The target is a cold shock domain-containing protein from Bradyrhizobium.

Target sequence: MLGTVVKWFDENRFGFAKPDTLPFDVFVHADSIIDQGRLHVGQRIAFDLAPTARMGLKPRAARVSIVGAASFDEPPSRSRQKN

Starting antibody Fv, with heavy (H:) and light (L:) chains each numbered sequentially: VH: QVQLPESGPRLVKPSETLSLTCSVSGESINILYVVWTWIRQHPGKGLEWIGNIDYSGRTEYSPSLKTRLTISIDTSKNQFYLRLNSATAADTAVYYCARLSDVYESSDDDDSDKVVWGQGTTVTVSS VL: DIVMTQSPLSLPVTPGEPASISCRSSQSLRDPDAPNFLDWYLQKPGQSPQLLIYLVFLRASGVPDRFSGSGSGTYFTLKISRVEAEDVGVYYCMQSNEAPRTFGQGTKVEIK

Every structure and binding outcome here is a computer prediction, not a measurement.

## Trial 1: H:Tyr104Ser

Following H:Tyr104Ser, predicted binding is essentially unaltered. The tyrosine in CDR-H3 rests against the target's Phe16, and the much smaller serine still reaches it. That contact apparently does not need an aromatic ring. The starting design remains our reference, the best so far.

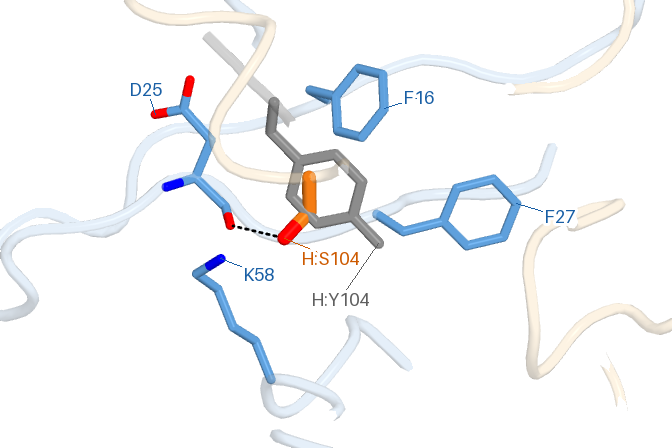
H:Tyr104Ser near the target's Phe16, Asp25, Phe27 and Lys58, with the old side chain gray, the new one orange and target residues blue. These views use one predicted model apiece and draw its polar contacts as dashes; only those that persist from model to model count as bonds in the text.

## Trial 2: L:Arg101Trp

Relative to the reference, L:Arg101Trp seems to favor complex formation in the model. The old arginine in CDR-L3 puts a positive charge close to the target's Arg54. Tryptophan instead lies against that residue, the pose shifts, and L:Ser96 gains a hydrogen bond to Arg54. We have probably traded repulsion for an aromatic surface, a good partner for arginine. This design becomes the reference.

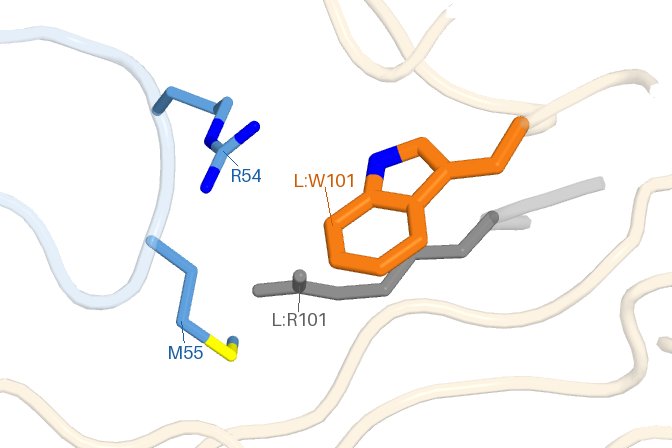
L:Arg101Trp with the target's Arg54 and Met55.

## Trial 3: H:Tyr33Gln + H:Thr59Met

H:Tyr33Gln + H:Thr59Met leaves the predicted hold on the target looser. The CDR-H1 tyrosine spans the target's Phe24, Leu57 and Lys58, whereas glutamine keeps only Lys58. H:59, in CDR-H2, merely grazes the target's Met55 either way. Lost hydrophobic contact is the likelier cause, though the pair cannot prove it. We keep neither substitution.

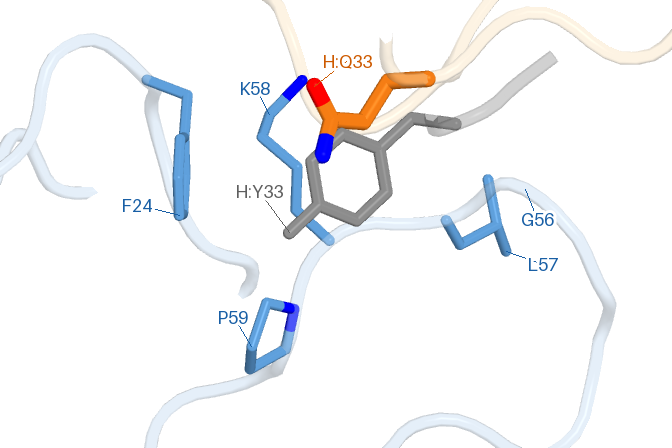
H:Tyr33Gln with the target's Phe24, Gly56, Leu57, Lys58 and Pro59.

## Trial 4: H:Tyr104Leu

Taken on its own, H:Tyr104Leu appears binding-neutral in the prediction. In the current reference, the tyrosine touches the target's Phe16, Asp25 and Lys58. Leucine meets Phe27 and Leu57 instead, and H:Ser106 gains a hydrogen bond to the target's Asp25. Together with the serine result, this suggests a tolerant position. The reference stands.

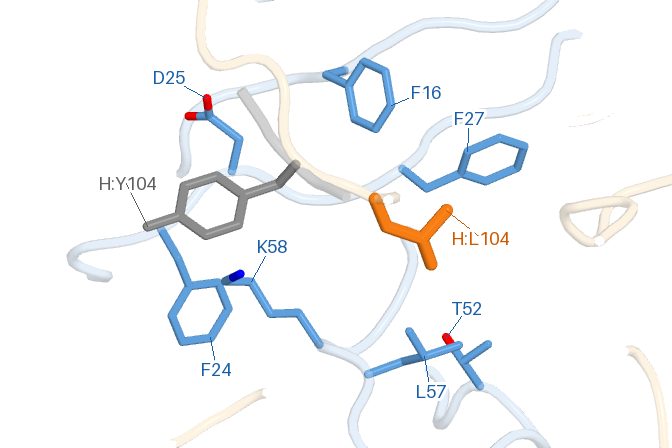
H:Tyr104Leu among the target's Phe16, Phe24, Asp25, Phe27, Thr52, Leu57 and Lys58.

## Trial 5: L:Phe57Ser + L:Asn97Thr

Following L:Phe57Ser + L:Asn97Thr, predicted binding is reduced. The CDR-L2 phenylalanine sits against the target's Asn12 and Phe14, while serine offers only a hydrogen bond to Asn12. In CDR-L3, L:97 loses its faint contact with the target's Arg54. As the pose moves, L:Asp33 bonds to the backbone of the target's Ser32, but H:Asp54 leaves the target's Met55. The missing ring may matter, although either substitution could be responsible. Both are dropped.

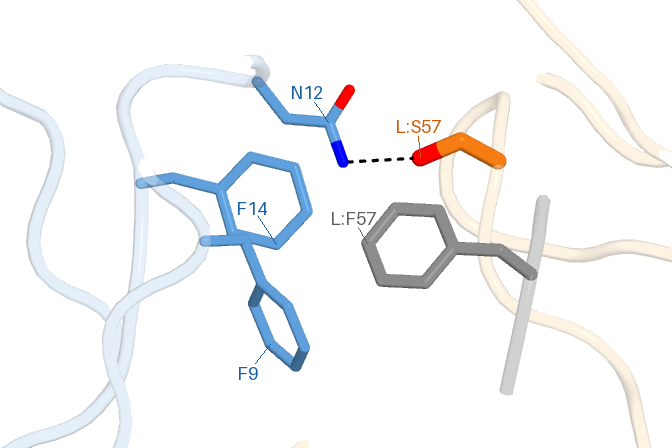
L:Phe57Ser with the target's Phe9, Asn12 and Phe14.

## Trial 6: H:Asp54Ser

Relative to the reference, H:Asp54Ser seems to leave modelled complex formation unaffected. The CDR-H2 aspartate lies against the target's Met55, which serine only brushes. A carboxylate has little to offer a methionine, so presumably little is lost. The reference is unchanged.

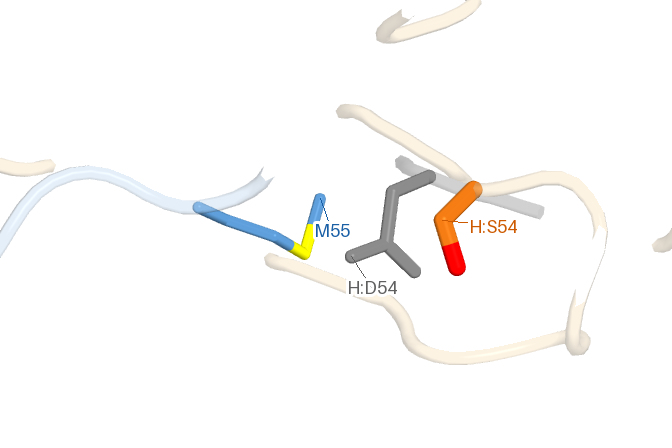
H:Asp54Ser beside the target's Met55.

## Trial 7: H:Asp102Ser + L:Pro35Ile

H:Asp102Ser + L:Pro35Ile leaves the predicted hold about as it was. In CDR-H3, serine keeps the aspartate's contact with the target's Leu57 but loses Lys58. In CDR-L1, isoleucine meets the target's Phe27 just as proline does. The pose shifts, adding hydrogen bonds from H:Ser107 to the target's Asp25 and from L:Asp33 to its Ala53 backbone, while L:Ala34 reaches its His29. Notice that new contacts need not add up to an improvement. Neither substitution is kept.

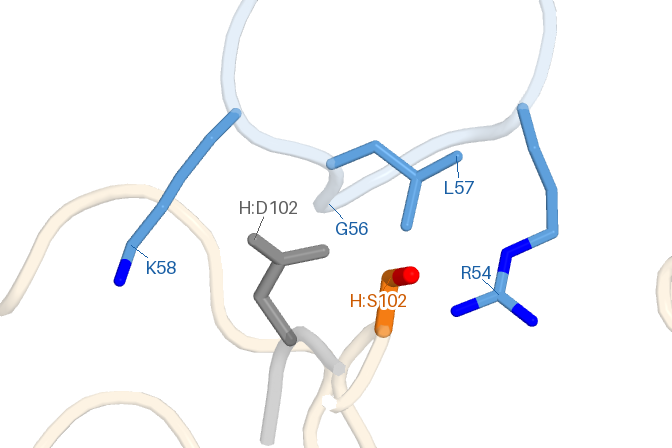
H:Asp102Ser with the target's Arg54, Gly56, Leu57 and Lys58.

## Trial 8: L:Pro35Val + L:Phe57Leu

Taken together, L:Pro35Val + L:Phe57Leu appears to disfavor predicted binding. Valine stays on the target's Phe27, and leucine retains Asn12 and Phe14 while adding Phe9. In the shifted pose, L:Ala34 gains the target's His29 and H:Tyr104 loses its Lys58. These contacts do not readily explain the decline. Both pairs that remove L:Phe57 fare worse, which hints that its ring matters without isolating it. We retain the reference.

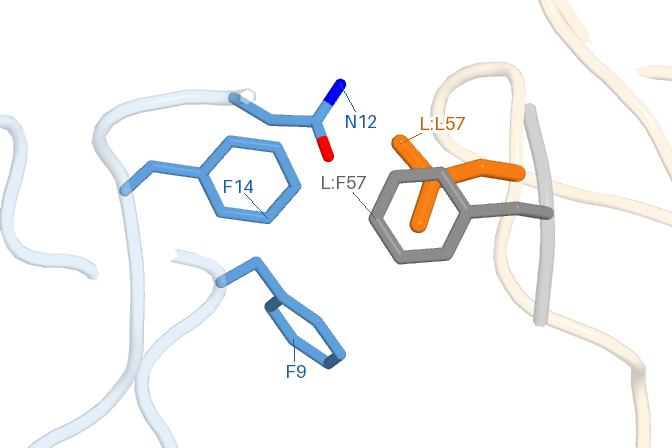
L:Phe57Leu with the target's Phe9, Asn12 and Phe14.

## Trial 9: H:Asp102Arg + L:Phe37Leu

Following H:Asp102Arg + L:Phe37Leu, predicted binding is enhanced. Arginine keeps the target's Leu57, gives up Lys58 and forms a hydrogen bond to the Met55 backbone. Leucine in CDR-L1 also keeps Leu57 but releases Arg54.

The pose changes too. H:Asn52, H:Val103 and H:Tyr104 pick up the target's Met55, Lys58 and Lys7, respectively, while H:Tyr33, H:Tyr104 and L:Phe57 lose its Phe24, Lys58 and Phe14. Arginine's reach to the backbone may help, as may the smaller leucine, but we cannot divide the credit. Both enter the new reference.

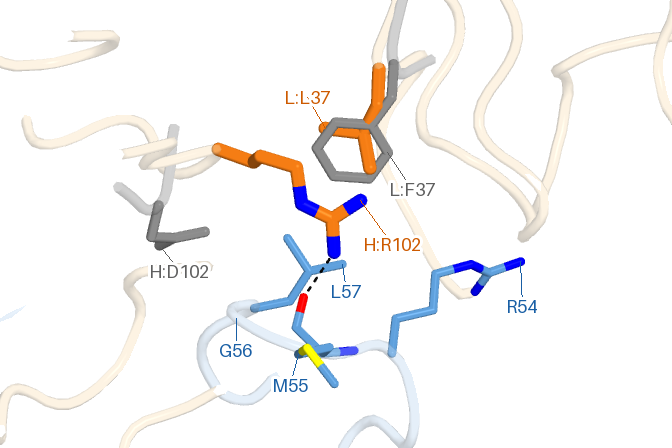
H:Asp102Arg + L:Phe37Leu with the target's Arg54, Met55, Gly56 and Leu57, the old binder laid onto the new pose.

## Trial 10: L:Ala34Pro

Relative to the reference, L:Ala34Pro seems to disfavor modelled complex formation. The CDR-L1 alanine touches the target's Arg54, whereas proline meets Phe27 and Leu57. The heavy chain's contacts rearrange: it gains the target's Phe24 and Phe27, loses Lys7, and bonds to Asp25 through H:Ser107 instead of H:Glu105. Proline may constrain the loop unhelpfully, but the contacts give no clear verdict. Alanine stays.

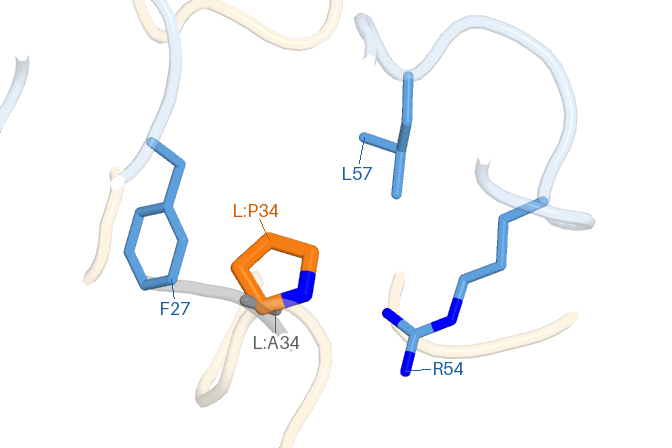
L:Ala34Pro with the target's Phe27, Arg54 and Leu57.

## Trial 11: H:Tyr33Glu

H:Tyr33Glu leaves the predicted hold looser. Here the tyrosine covers the target's Gly56, Leu57, Lys58 and Pro59. Glutamate keeps only Lys58, forming a salt bridge, and H:Val103, H:Tyr104 and H:Glu105 lose contacts as well. Glutamine showed the same narrowing, so this site seems to value a broad ring above a charge pair. Tyrosine stays.

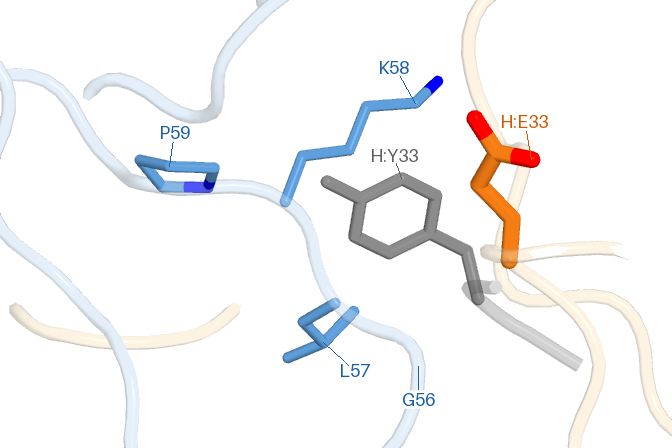
H:Tyr33Glu with the target's Gly56, Leu57, Lys58 and Pro59.

## Trial 12: L:Asn97Lys

Taken on its own, L:Asn97Lys appears to disfavor predicted binding. Both residues bond to the target's Arg54 through their own backbone. Elsewhere, contacts with the target's Leu57 and Phe14 appear, but H:Asn52 loses Met55, L:Ala34 loses Arg54, and L:Asn36 loses a hydrogen bond to Asn12. A positive charge near Arg54 may be unwelcome, though that would not explain the earlier pair containing threonine. We keep asparagine.

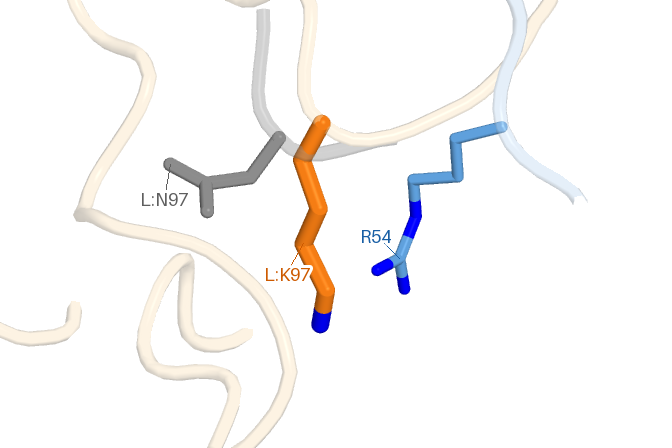
L:Asn97Lys beside the target's Arg54.

## Trial 13: L:Asp33Gly

Following L:Asp33Gly, predicted binding is enhanced. The CDR-L1 aspartate forms a salt bridge with the target's Arg60, while glycine only skims Phe27, His29, Asp31, Ser32 and Arg60. The pose shifts: H:Tyr33 regains the target's Phe24, and H:Ser107 replaces H:Glu105 in bonding to Asp25, although H:Asn52 and H:Val103 lose contacts. Perhaps glycine's small size and flexibility allow a better fit, worth more than the salt bridge. This becomes the reference.

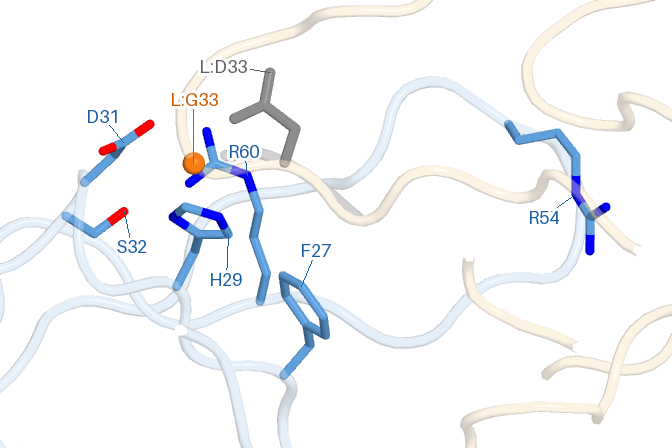
L:Asp33Gly with the target's Phe27, His29, Asp31, Ser32, Arg54 and Arg60.

## Trial 14: H:Asp54Leu + L:Leu58Val

Relative to the reference, H:Asp54Leu + L:Leu58Val seems to disfavor modelled complex formation. The new leucine keeps the target's Met55 and adds Gly56, and the CDR-L2 valine still touches Phe9 and Phe14. However, H:Val35 loses the target's Met55, L:Leu37 loses Arg54, and H:Ser107 loses a hydrogen bond to Asp25. These losses may outweigh the gains, which include H:Arg102 meeting the target's Leu57. We cannot single out either substitution, and keep neither.

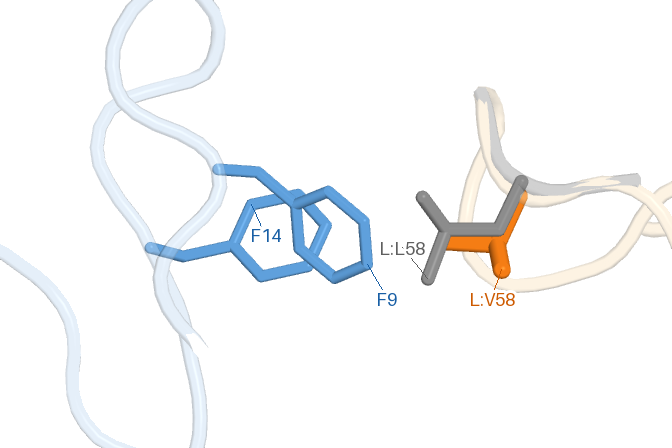
L:Leu58Val with the target's Phe9 and Phe14, the old binder laid onto the new pose.

## Trial 15: H:Asp54Ser

H:Asp54Ser, now on the updated reference, leaves the predicted hold about as it was. Serine preserves the contact with the target's Met55. H:Glu105 gains the target's Lys7, while L:Leu37 and L:Ser96 lose contacts with Arg54. Once again, the carboxylate seems dispensable. The reference stands.

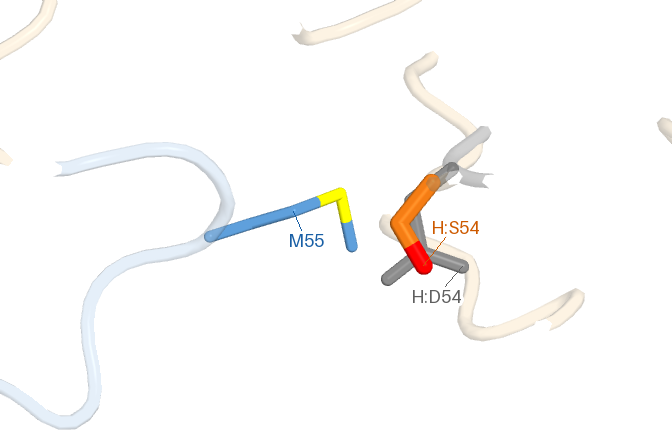
H:Asp54Ser against the target's Met55.

## The resulting design

The best design carries L:Arg101Trp + H:Asp102Arg + L:Phe37Leu + L:Asp33Gly. Its predicted binding is far better than at the start, and its interface is modelled with confidence.

Its sequence: VH: QVQLPESGPRLVKPSETLSLTCSVSGESINILYVVWTWIRQHPGKGLEWIGNIDYSGRTEYSPSLKTRLTISIDTSKNQFYLRLNSATAADTAVYYCARLSRVYESSDDDDSDKVVWGQGTTVTVSS VL: DIVMTQSPLSLPVTPGEPASISCRSSQSLRDPGAPNLLDWYLQKPGQSPQLLIYLVFLRASGVPDRFSGSGSGTYFTLKISRVEAEDVGVYYCMQSNEAPWTFGQGTKVEIK

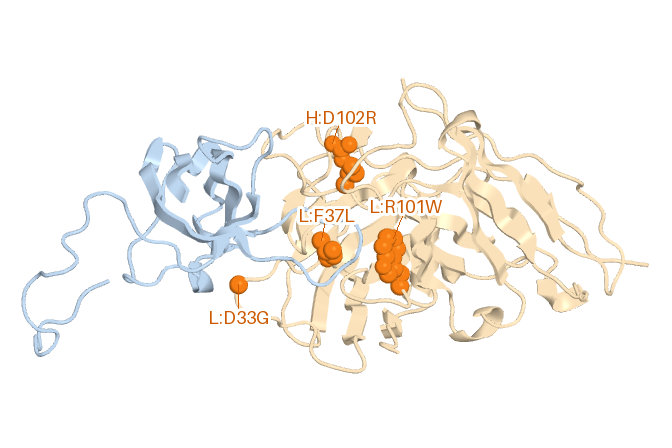
The whole final complex, with the target pale blue, the binder pale orange and side chains that differ from the start as orange spheres.

## What this target wants

The predictions favor a binder that embraces the target's loop from Arg54 to Pro59. Its Arg54 suits an aromatic partner at L:101, supported by hydrogen bonds from L:Ser96. Its Leu57, Lys58 and Pro59, along with Phe24, suit the broad ring of H:Tyr33. H:Arg102 and L:Leu37 are favored as a pair, and H:Val35 and CDR-H2 surround the target's Met55.

The target's exposed aromatics take hydrophobic partners: L:Leu55, L:Phe57 and L:Leu58 cover the patch around Phe9 and Phe14, L:Pro35 meets Phe27, and H:Tyr104 meets Phe16 and Phe27. Glycine is favored over aspartate at L:33. H:Glu105 and L:Arg30 form salt bridges with the target's Lys58 and Asp31, and H:Ser107 bonds to its Asp25, though none of these binder positions is tested directly. H:104 tolerates serine or leucine, and H:54 tolerates serine.

The predictions argue against positive charge at L:97 or L:101, proline at L:34, glutamate or probably glutamine at H:33 and, more tentatively, losing the ring at L:57. Above all, they favor overall fit over any single salt bridge: gaining one at H:33 accompanies a worse design, and giving one up at L:33 accompanies a better one.